# Antibody Fv variants against a Paenibacillus acyl carrier protein

Target, acyl carrier protein from Paenibacillus: MTLKEIVADILAIPDKETIHEDLSPQNAPEWTSLKHIKLITTIEDTYKVKFSFKEVKSLKNLAAFITVLKSKGVSNEIFE

Starting Fv: VH: QVQLQESGPGLVKPSETLSLTCTVSGFSIHDYLVHWVRQAPGKGLEWLGVIGGDDFKFYNTPFTSRLTISVDTSKNQFSLKLSSVTAADTAVYYCAREEDFSFDHWGQGTLVTVSS VL: EIVLTQSPDFQSVTPKEKVTITCRASQSDDYDVHWYQQKPDQSPKLLIKHTSELASGIPSRFSGSGSGTDFTLTINSLEAEDAATYYCQQIDKVVATFGQGTKLEIK

Predicted structure:
């Protein structure tokens, strides 16, 4: 399951192809505090990774998720 | 403004079920997490669990067999049920809103006494 | 599982003094610590969020610091209304943990 698929599912975005790296709580009203926690926990479970608190604090937008996930060695195919 | 208010019976008999509600206003329950915390007389704060408006929830491990937390979005209410209570469950029960990993608003608390 | 241990459990303090309360996490986890003040017969109130950021409406005599496993709350010139119990807290994504509390009383 790709990162865009997870984001689209959690945020209820109809077309995952409209999702860009700049997506953030500031420009996406469905990215609420509750959904933010669900994104973090779902991504950890799906990709078998753990975010440290410093990493969690840095997750300000989708680009930040991509950066941290790449640093953890996840497959590049999930970013499609 | 943001408000949370706990309500329920003040007295519950041993072995029965403690049942509380937390009514919220001034924010959308679809946007925030609400936590339940209790405090036995003269003791510290004990976290019970968390719930979101979409029924996303987690329980503190010691309570998983006795605790049920639920939400009714049409009433802006979160509910807590704790089964098989004993005197050890006598406490003030709080609900609190989480924003950005801290509890920024608390209810006033409601005392529940478990006694015959 | 993280345990937060506060020190001291209790302190009798004099107005105008500087007071320091510590919170030690059982493991280094890079998590921030939040601080709550609870006056007698009242709900807890958020004082400090994210280790060092004052919550809205909190007087500047309160400050927080720390990292790793060691965190401090400082009251830089104690006032009589600061007599309360203070709790540190961390949240590990969804799970909240509180310290056991530190009670301050005025001499």
């Amino acid at each position: 399951m790709t990162l865009k698929e997870i984001v689209a599912d959690i945020l209820a975005i109809p077309d995952k192809e409209t999702i860009h790296e700049d997506l953030s709580p500031q420009n996406a009203p469905e990215w609420t505090s509750l959904k933010h926690i669900k994104l973090i926990t779902t991504i950890e479970d799906t990709y078998k990774v753990k975010f440290s608190f410093k990493e969690v604090k840095s997750l300000k937008n989708l680009a930040a998720f991509i950066t941290v996930l790449k640093s953890k060695g996840v497959s590049n195919e999930i970013f499609e | 403004q943001v408000q949370l208010q706990e309500s329920g019976p003040g007295l519950v008999k041993p072995s029965e079920t403690l049942s509380l509600t937390c009514t919220v206003s001034g924010f959308s329950i679809h946007d925030y997490l609400v936590h339940w915390v209790r405090q036995a007389p003269g003791k510290g704060l004990e976290w019970l669990g968390v719930i979101g408006g979409d029924d996303f929830k987690f329980y503190n491990t010691p309570f998983t067999s006795r605790l049920t937390i639920s939400v009714d979005t049409s009433k802006n209410q979160f509910s807590l049920k704790l089964s098989s209570v004993t005197a050890a469950d006598t406490a003030v029960y709080y609900c609190a809103r989480e924003e950005d990993f801290s509890f920024d608003h608390w209810g006033q608390g409601t005392l529940v006494t478990v006694s015959s | 599982e993280i345990v937060l241990t506060q020190s001291p459990d209790f302190q009798s303090v004099t107005p105008k003094e500087k007071v320091t309360i510590t919170c030690r996490a059982s493991q280094s986890d890079d998590y921030d610590v939040h601080w709550y003040q609870q006056k007698p017969d009242q709900s807890p109130k958020l004082l400090i969020k994210h280790t060092s950021e004052l919550a809205s409406g909190i007087p500047s005599r309160f400050s927080g610091s720390g990292s790793g496993t060691d965190f401090t709350l400082t009251i830089n010139s104690l006032e009589a209304e600061d007599a309360a119990t203070y709790y540190c807290q961390q949240i590990d994504k969804v799970v909240a943990t509180f310290g056991q509390g530190t009670k301050l009383e005025i001499k």

The site is mostly helical. The heavy chain covers target Thr32, Leu34, Lys35, Ile37, Lys38 and Val56, while the light chain meets Ile40, Glu44, Phe51, Phe53 and Lys57.

All structures and binding outcomes here are predictions, not measurements. Antibody residues are labelled heavy or light and numbered sequentially along each chain. Each step is compared with its parent, the best design so far.

## 1. Heavy D31Y

Heavy D31Y ranks worse than the parent. In CDR-H1, heavy Asp31 rests against target Thr32 and shares a backbone hydrogen bond with target Leu34. The variant cannot be placed reliably; the large ring may be hard to fit where the backbones approach so closely.

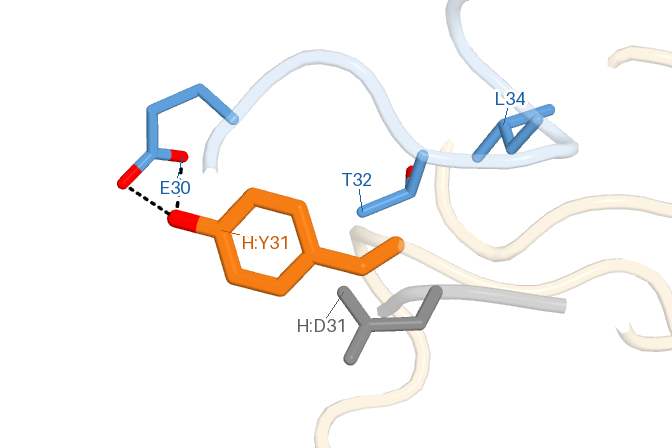
Heavy D31Y near target Glu30, Thr32 and Leu34, with the old side chain gray, the new one orange and target residues blue. Throughout, dashed lines are the polar contacts of just the one model drawn; the description keeps to bonds found in a majority of the models.

## 2. Heavy L33H

The calculation disfavors heavy L33H. This CDR-H1 leucine lies against target Leu34 and Ile37. Histidine yields no dependable pose, plausibly because a polar ring suits these aliphatic neighbors poorly.

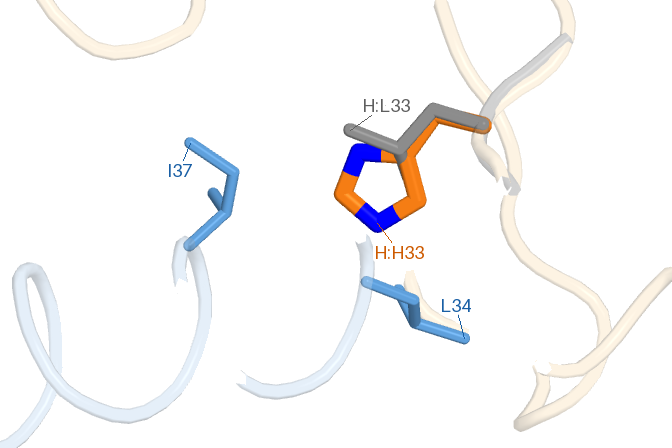
Heavy L33H overlaid on the parent's pose, with target Leu34 and Ile37.

## 3. Light K93Y

Light K93Y is computed to be unfavorable. The CDR-L3 lysine runs along target Ile40 and Glu44, forms a salt bridge with that glutamate and hydrogen-bonds to the backbone of target Phe51. The variant's placement is uncertain, but losing the flexible, positively charged side chain is a likely cost.

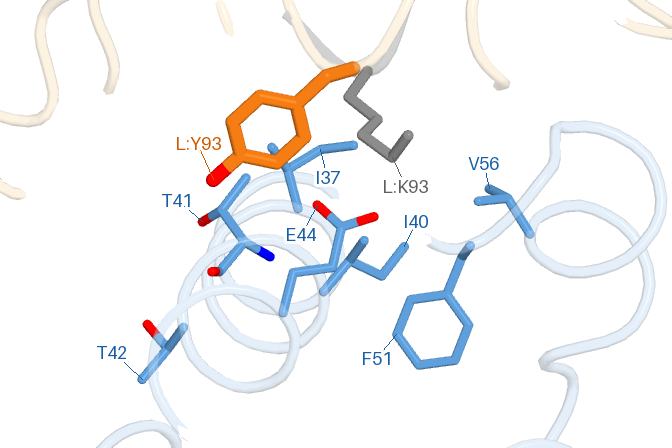
Light K93Y overlaid on the parent's pose, with target Ile37, Ile40, Thr41, Thr42, Glu44, Phe51 and Val56.

## 4. Light T51D

Light T51D ranks about level with the parent and is not kept. Neither residue at this CDR-L2 position contacts the target consistently, which probably explains why the added charge matters little.

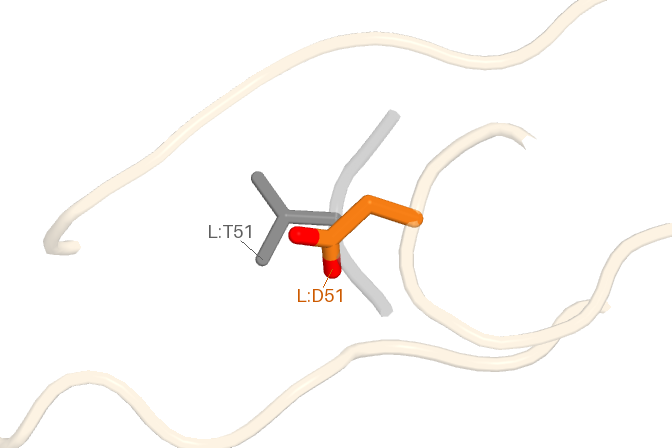
Light T51D, with no target residue near enough to draw.

## 5. Heavy G52R/D54L

Heavy G52R/D54L ranks far worse. In CDR-H2, heavy Gly52 only grazes target Leu34, while heavy Asp54 leans on it and forms salt bridges with target Lys35 and Lys38. No reliable pose emerges for the variant. Removing an acid and adding a bulky cation near lysines could both hurt, and their effects cannot be separated.

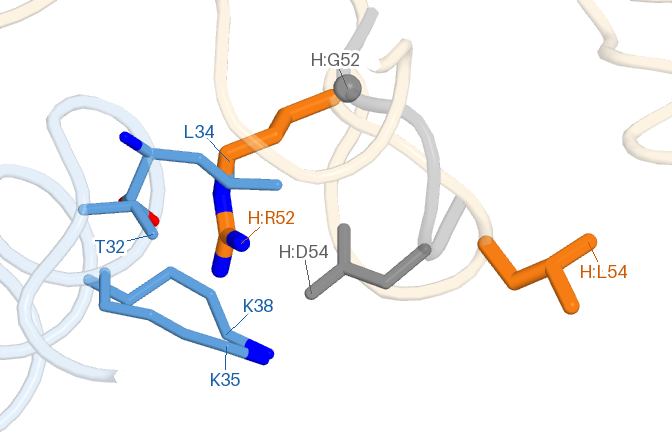
Heavy G52R/D54L overlaid on the parent's pose, with target Thr32, Leu34, Lys35 and Lys38.

## 6. Heavy Y32H / light D32N

Heavy Y32H / light D32N is computed to be roughly neutral, so the parent stays. In CDR-H1, heavy Tyr32 brushes target Leu34, and histidine brushes both Ser33 and Leu34. In CDR-L1, light Asp32 contacts target Phe53 and pairs with Lys57, whereas asparagine only skims that lysine. Heavy Phe56 also loses contact with target Leu34. Either the salt bridge is dispensable here or the histidine compensates.

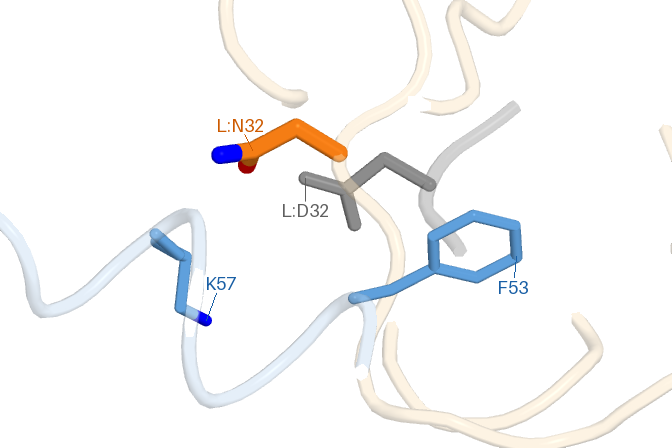
Light D32N with target Phe53 and Lys57.

## 7. Heavy D31H

Heavy D31H leaves the ranking essentially unchanged and is not adopted. Histidine preserves the contact with target Thr32 and the backbone bond to Leu34, adding a hydrogen bond to Thr32 that involves the backbone. The acid thus appears unnecessary, and tyrosine's earlier penalty more likely reflects size or shape.

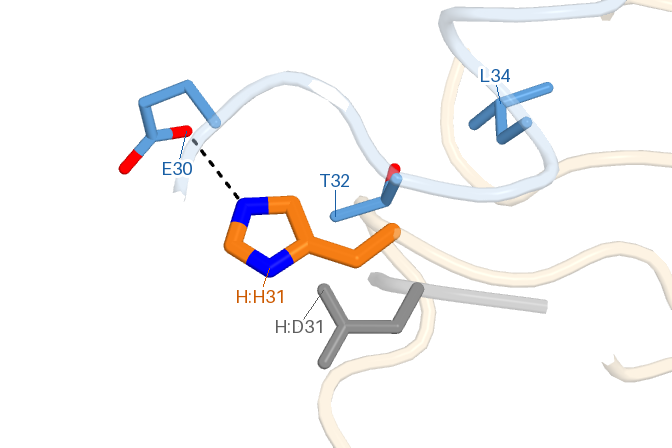
Heavy D31H with target Glu30, Thr32 and Leu34.

## 8. Heavy F56R

Heavy F56R is disfavored by the calculation. The CDR-H2 phenylalanine covers target Leu34, Ile37 and Lys38. Arginine gives no trustworthy pose; it presumably sacrifices hydrophobic packing while bringing positive charge toward the lysine.

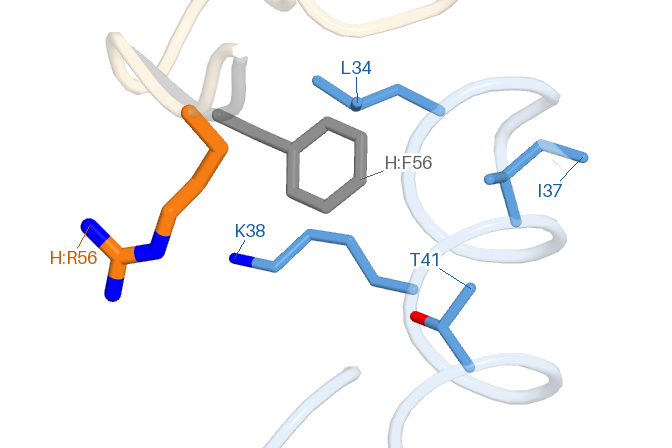
Heavy F56R overlaid on the parent's pose, with target Leu34, Ile37, Lys38 and Thr41.

## 9. Heavy F101P / light Y31F

The calculation strongly disfavors heavy F101P / light Y31F. Heavy Phe101 in CDR-H3 sits on target Ile37 and Val56, and light Tyr31 in CDR-L1 meets target Phe53. The variant's geometry is unresolved. Proline is the likelier cause, since it removes an aromatic ring and constrains the loop, but neither change is tested alone.

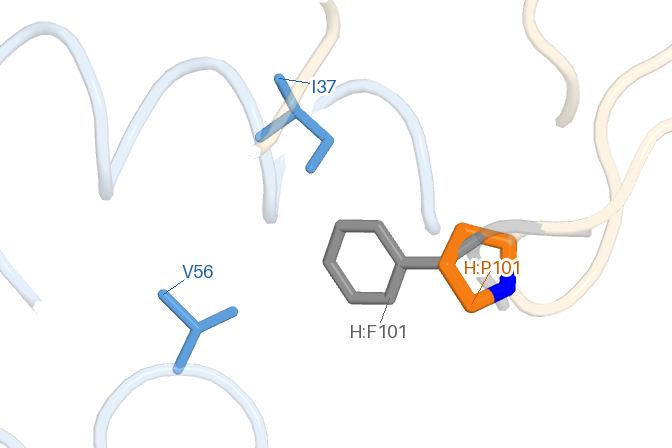
Heavy F101P with target Ile37 and Val56.

## 10. Light D29G/D32N

Light D29G/D32N ranks worse. Within CDR-L1, light Asp29 grazes target Phe53, while light Asp32 lies against that ring and pairs with target Lys57. The variant has no dependable pose. Since light D32N is tolerated in step 6, glycine may be loosening the loop, although the different partner changes leave this uncertain.

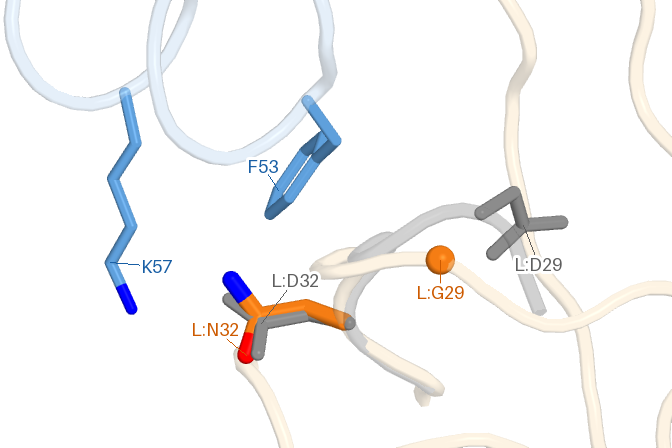
Light D29G/D32N overlaid on the parent's pose, with target Phe53 and Lys57.

## 11. Heavy D31V/F101W

Heavy D31V/F101W is computed to be favorable and becomes the parent. Valine keeps the contact with target Thr32 and the bond to Leu34, which needs only backbone atoms. Tryptophan occupies phenylalanine's place on target Ile37 and Val56, and heavy Asp54 gains packing against target Lys38. A broader ring may cover the hydrophobic patch better, but the gain belongs to the pair.

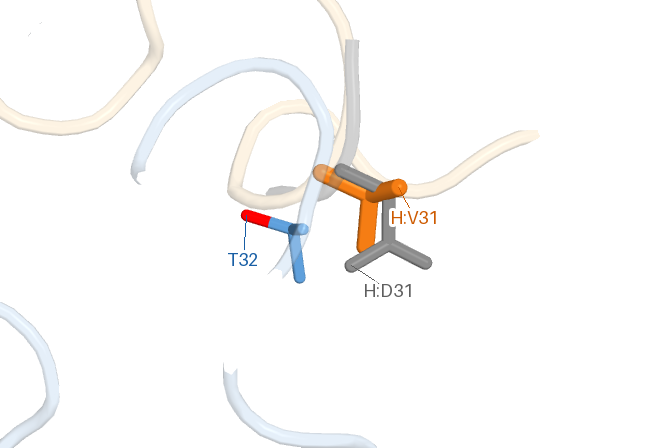
Heavy D31V with target Thr32.

## 12. Heavy Y32N

Heavy Y32N ranks better and is carried forward. In this parent the tyrosine has no persistent target contact, and asparagine only just reaches target Ser33. Meanwhile, packing is lost between heavy Asp54 and target Lys38, and between heavy Phe56 and target Leu34. These contacts do not explain the improvement.

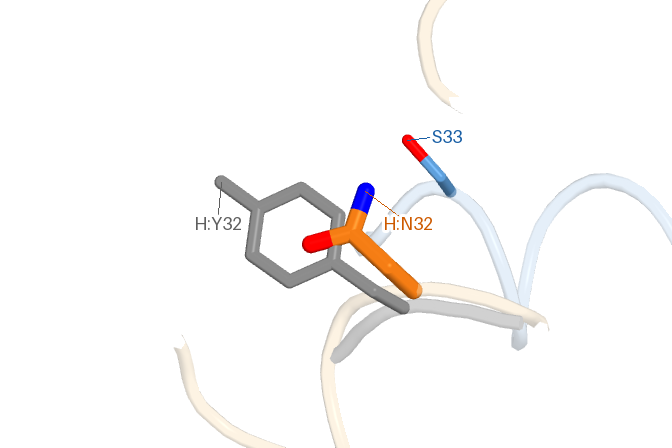
Heavy Y32N with target Ser33.

## 13. Heavy D54F/W101V

Heavy D54F/W101V is computed to be highly unfavorable. Heavy Asp54 contacts target Leu34 and pairs with Lys38, while heavy Trp101 spans target Ile37 and Val56. The variant cannot be positioned with confidence. The missing charge, the reduced hydrophobic coverage or both could be responsible.

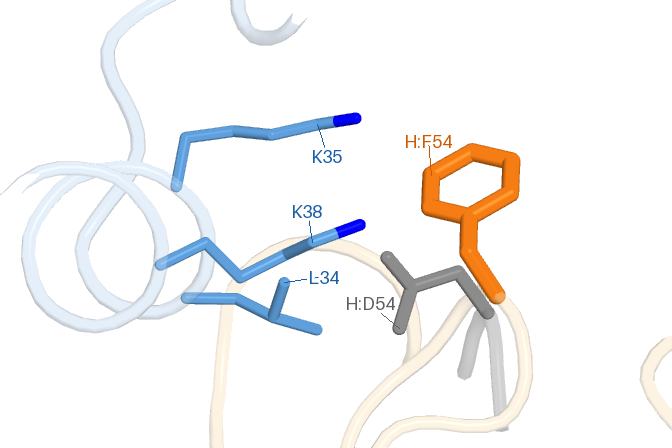
Heavy D54F overlaid on the parent's pose, with target Leu34, Lys35 and Lys38.

## 14. Light Y31M

Light Y31M is strongly favored by the calculation and joins the parent. Tyrosine and methionine both lie against target Phe53, so no new partner at this position accounts for the large gain. The flexible thioether may fit the aromatic ring more closely than a rigid phenol does.

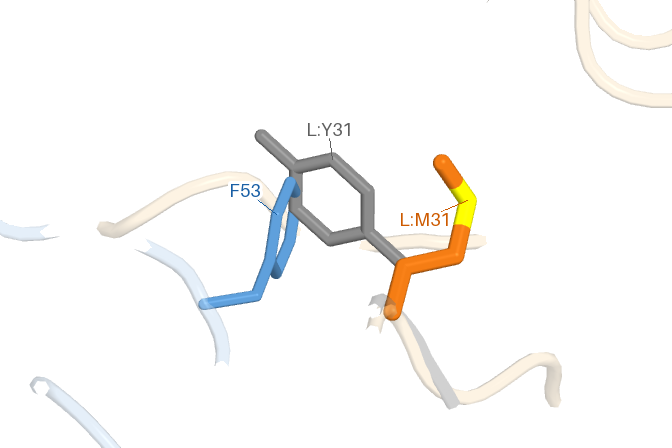
Light Y31M with target Phe53.

## 15. Heavy N32M/D54Y

Heavy N32M/D54Y ranks far worse. In the parent, heavy Asn32 brushes target Ser33 and Leu34, and heavy Asp54 engages target Leu34 and Lys38. Neither replacement holds a steady contact. Heavy Val31 also loses its backbone bond with target Ser33, and light Asp29 its packing against target Phe53.

Heavy Asp55 takes over the salt bridge to target Lys38 and heavy Phe56 regains target Leu34, apparently without making up the loss. Neither change can be blamed alone.

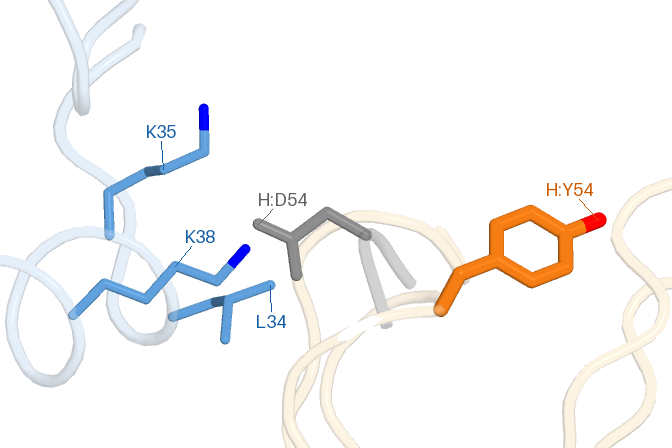
Heavy D54Y with target Leu34, Lys35 and Lys38.

## 16. Light I91L

The calculation is largely indifferent to light I91L, and the parent stands. Both isomers make only glancing contact from CDR-L3 with target Phe53, consistent with a conservative swap at a peripheral position.

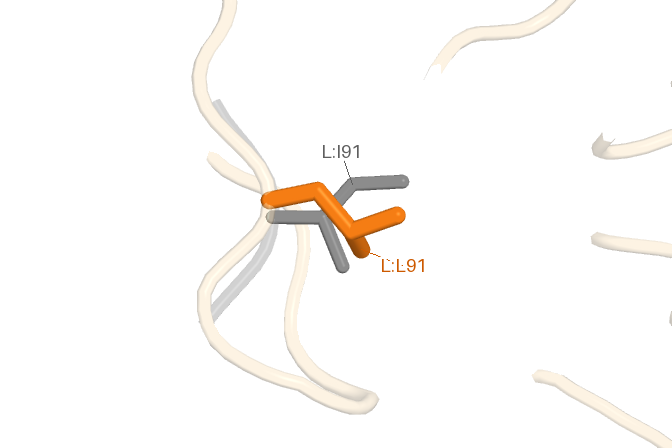
Light I91L, with no target residue near enough to draw.

## 17. Light D29T

Light D29T is strongly disfavored. In this parent, light Asp29 rests against target Phe53, whereas threonine makes no lasting target contact. That loss may contribute, and aspartate may also help shape CDR-L1, which would fit the glycine variant in step 10.

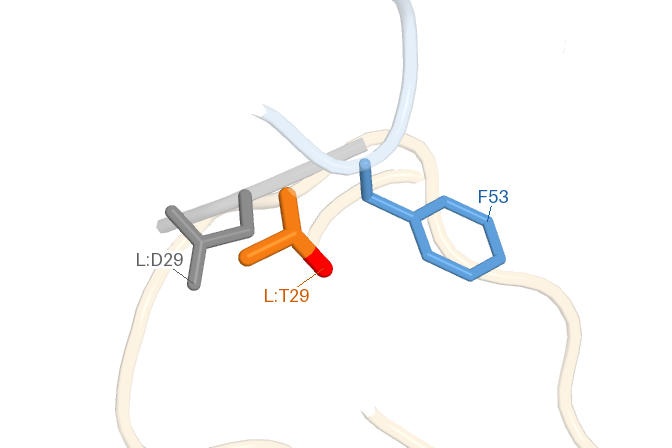
Light D29T with target Phe53.

## The best design

The best design comes from step 14 and carries heavy D31V/Y32N/F101W and light Y31M. It ranks far better than the start, and its interface is predicted with confidence.

Final Fv: VH: QVQLQESGPGLVKPSETLSLTCTVSGFSIHVNLVHWVRQAPGKGLEWLGVIGGDDFKFYNTPFTSRLTISVDTSKNQFSLKLSSVTAADTAVYYCAREEDWSFDHWGQGTLVTVSS VL: EIVLTQSPDFQSVTPKEKVTITCRASQSDDMDVHWYQQKPDQSPKLLIKHTSELASGIPSRFSGSGSGTDFTLTINSLEAEDAATYYCQQIDKVVATFGQGTKLEIK

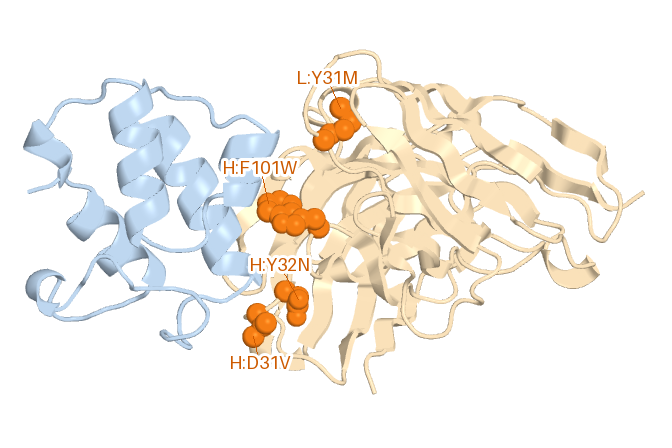
The whole final complex, with the target pale blue, the binder pale orange and side chains that differ from the start as orange spheres.

## What this target wants

Over target Leu34, Ile37 and Val56, the predictions favor hydrophobic side chains: heavy Leu33, Phe56 and a large aromatic at heavy 101. Beside them, heavy Asp54 supplies an acid for target Lys38. Every variant replacing it ranks far worse, though each includes a second change.

Along target Thr32 to Leu34, CDR-H1 relies largely on backbone hydrogen bonds. Heavy 31 accommodates aspartate, histidine or valine, and asparagine is preferred to tyrosine at heavy 32.

Around target Phe53, the predictions favor light Met31 and Asp29, each supported by a single change, with light Ile2 and Asp92 also touching the ring. Light Lys93 provides a long, cationic side chain for target Glu44 and the Phe51 backbone. Light Asp30 and Asp32 reach target Lys57, though the Asp32 salt bridge may be dispensable.

For predicted binding, avoid polar or cationic replacements on the hydrophobic patch, tyrosine at heavy 31 or light 93, and loss of aspartate at light 29. Paired changes also argue, less directly, against shrinking heavy 101 or removing the acid at heavy 54.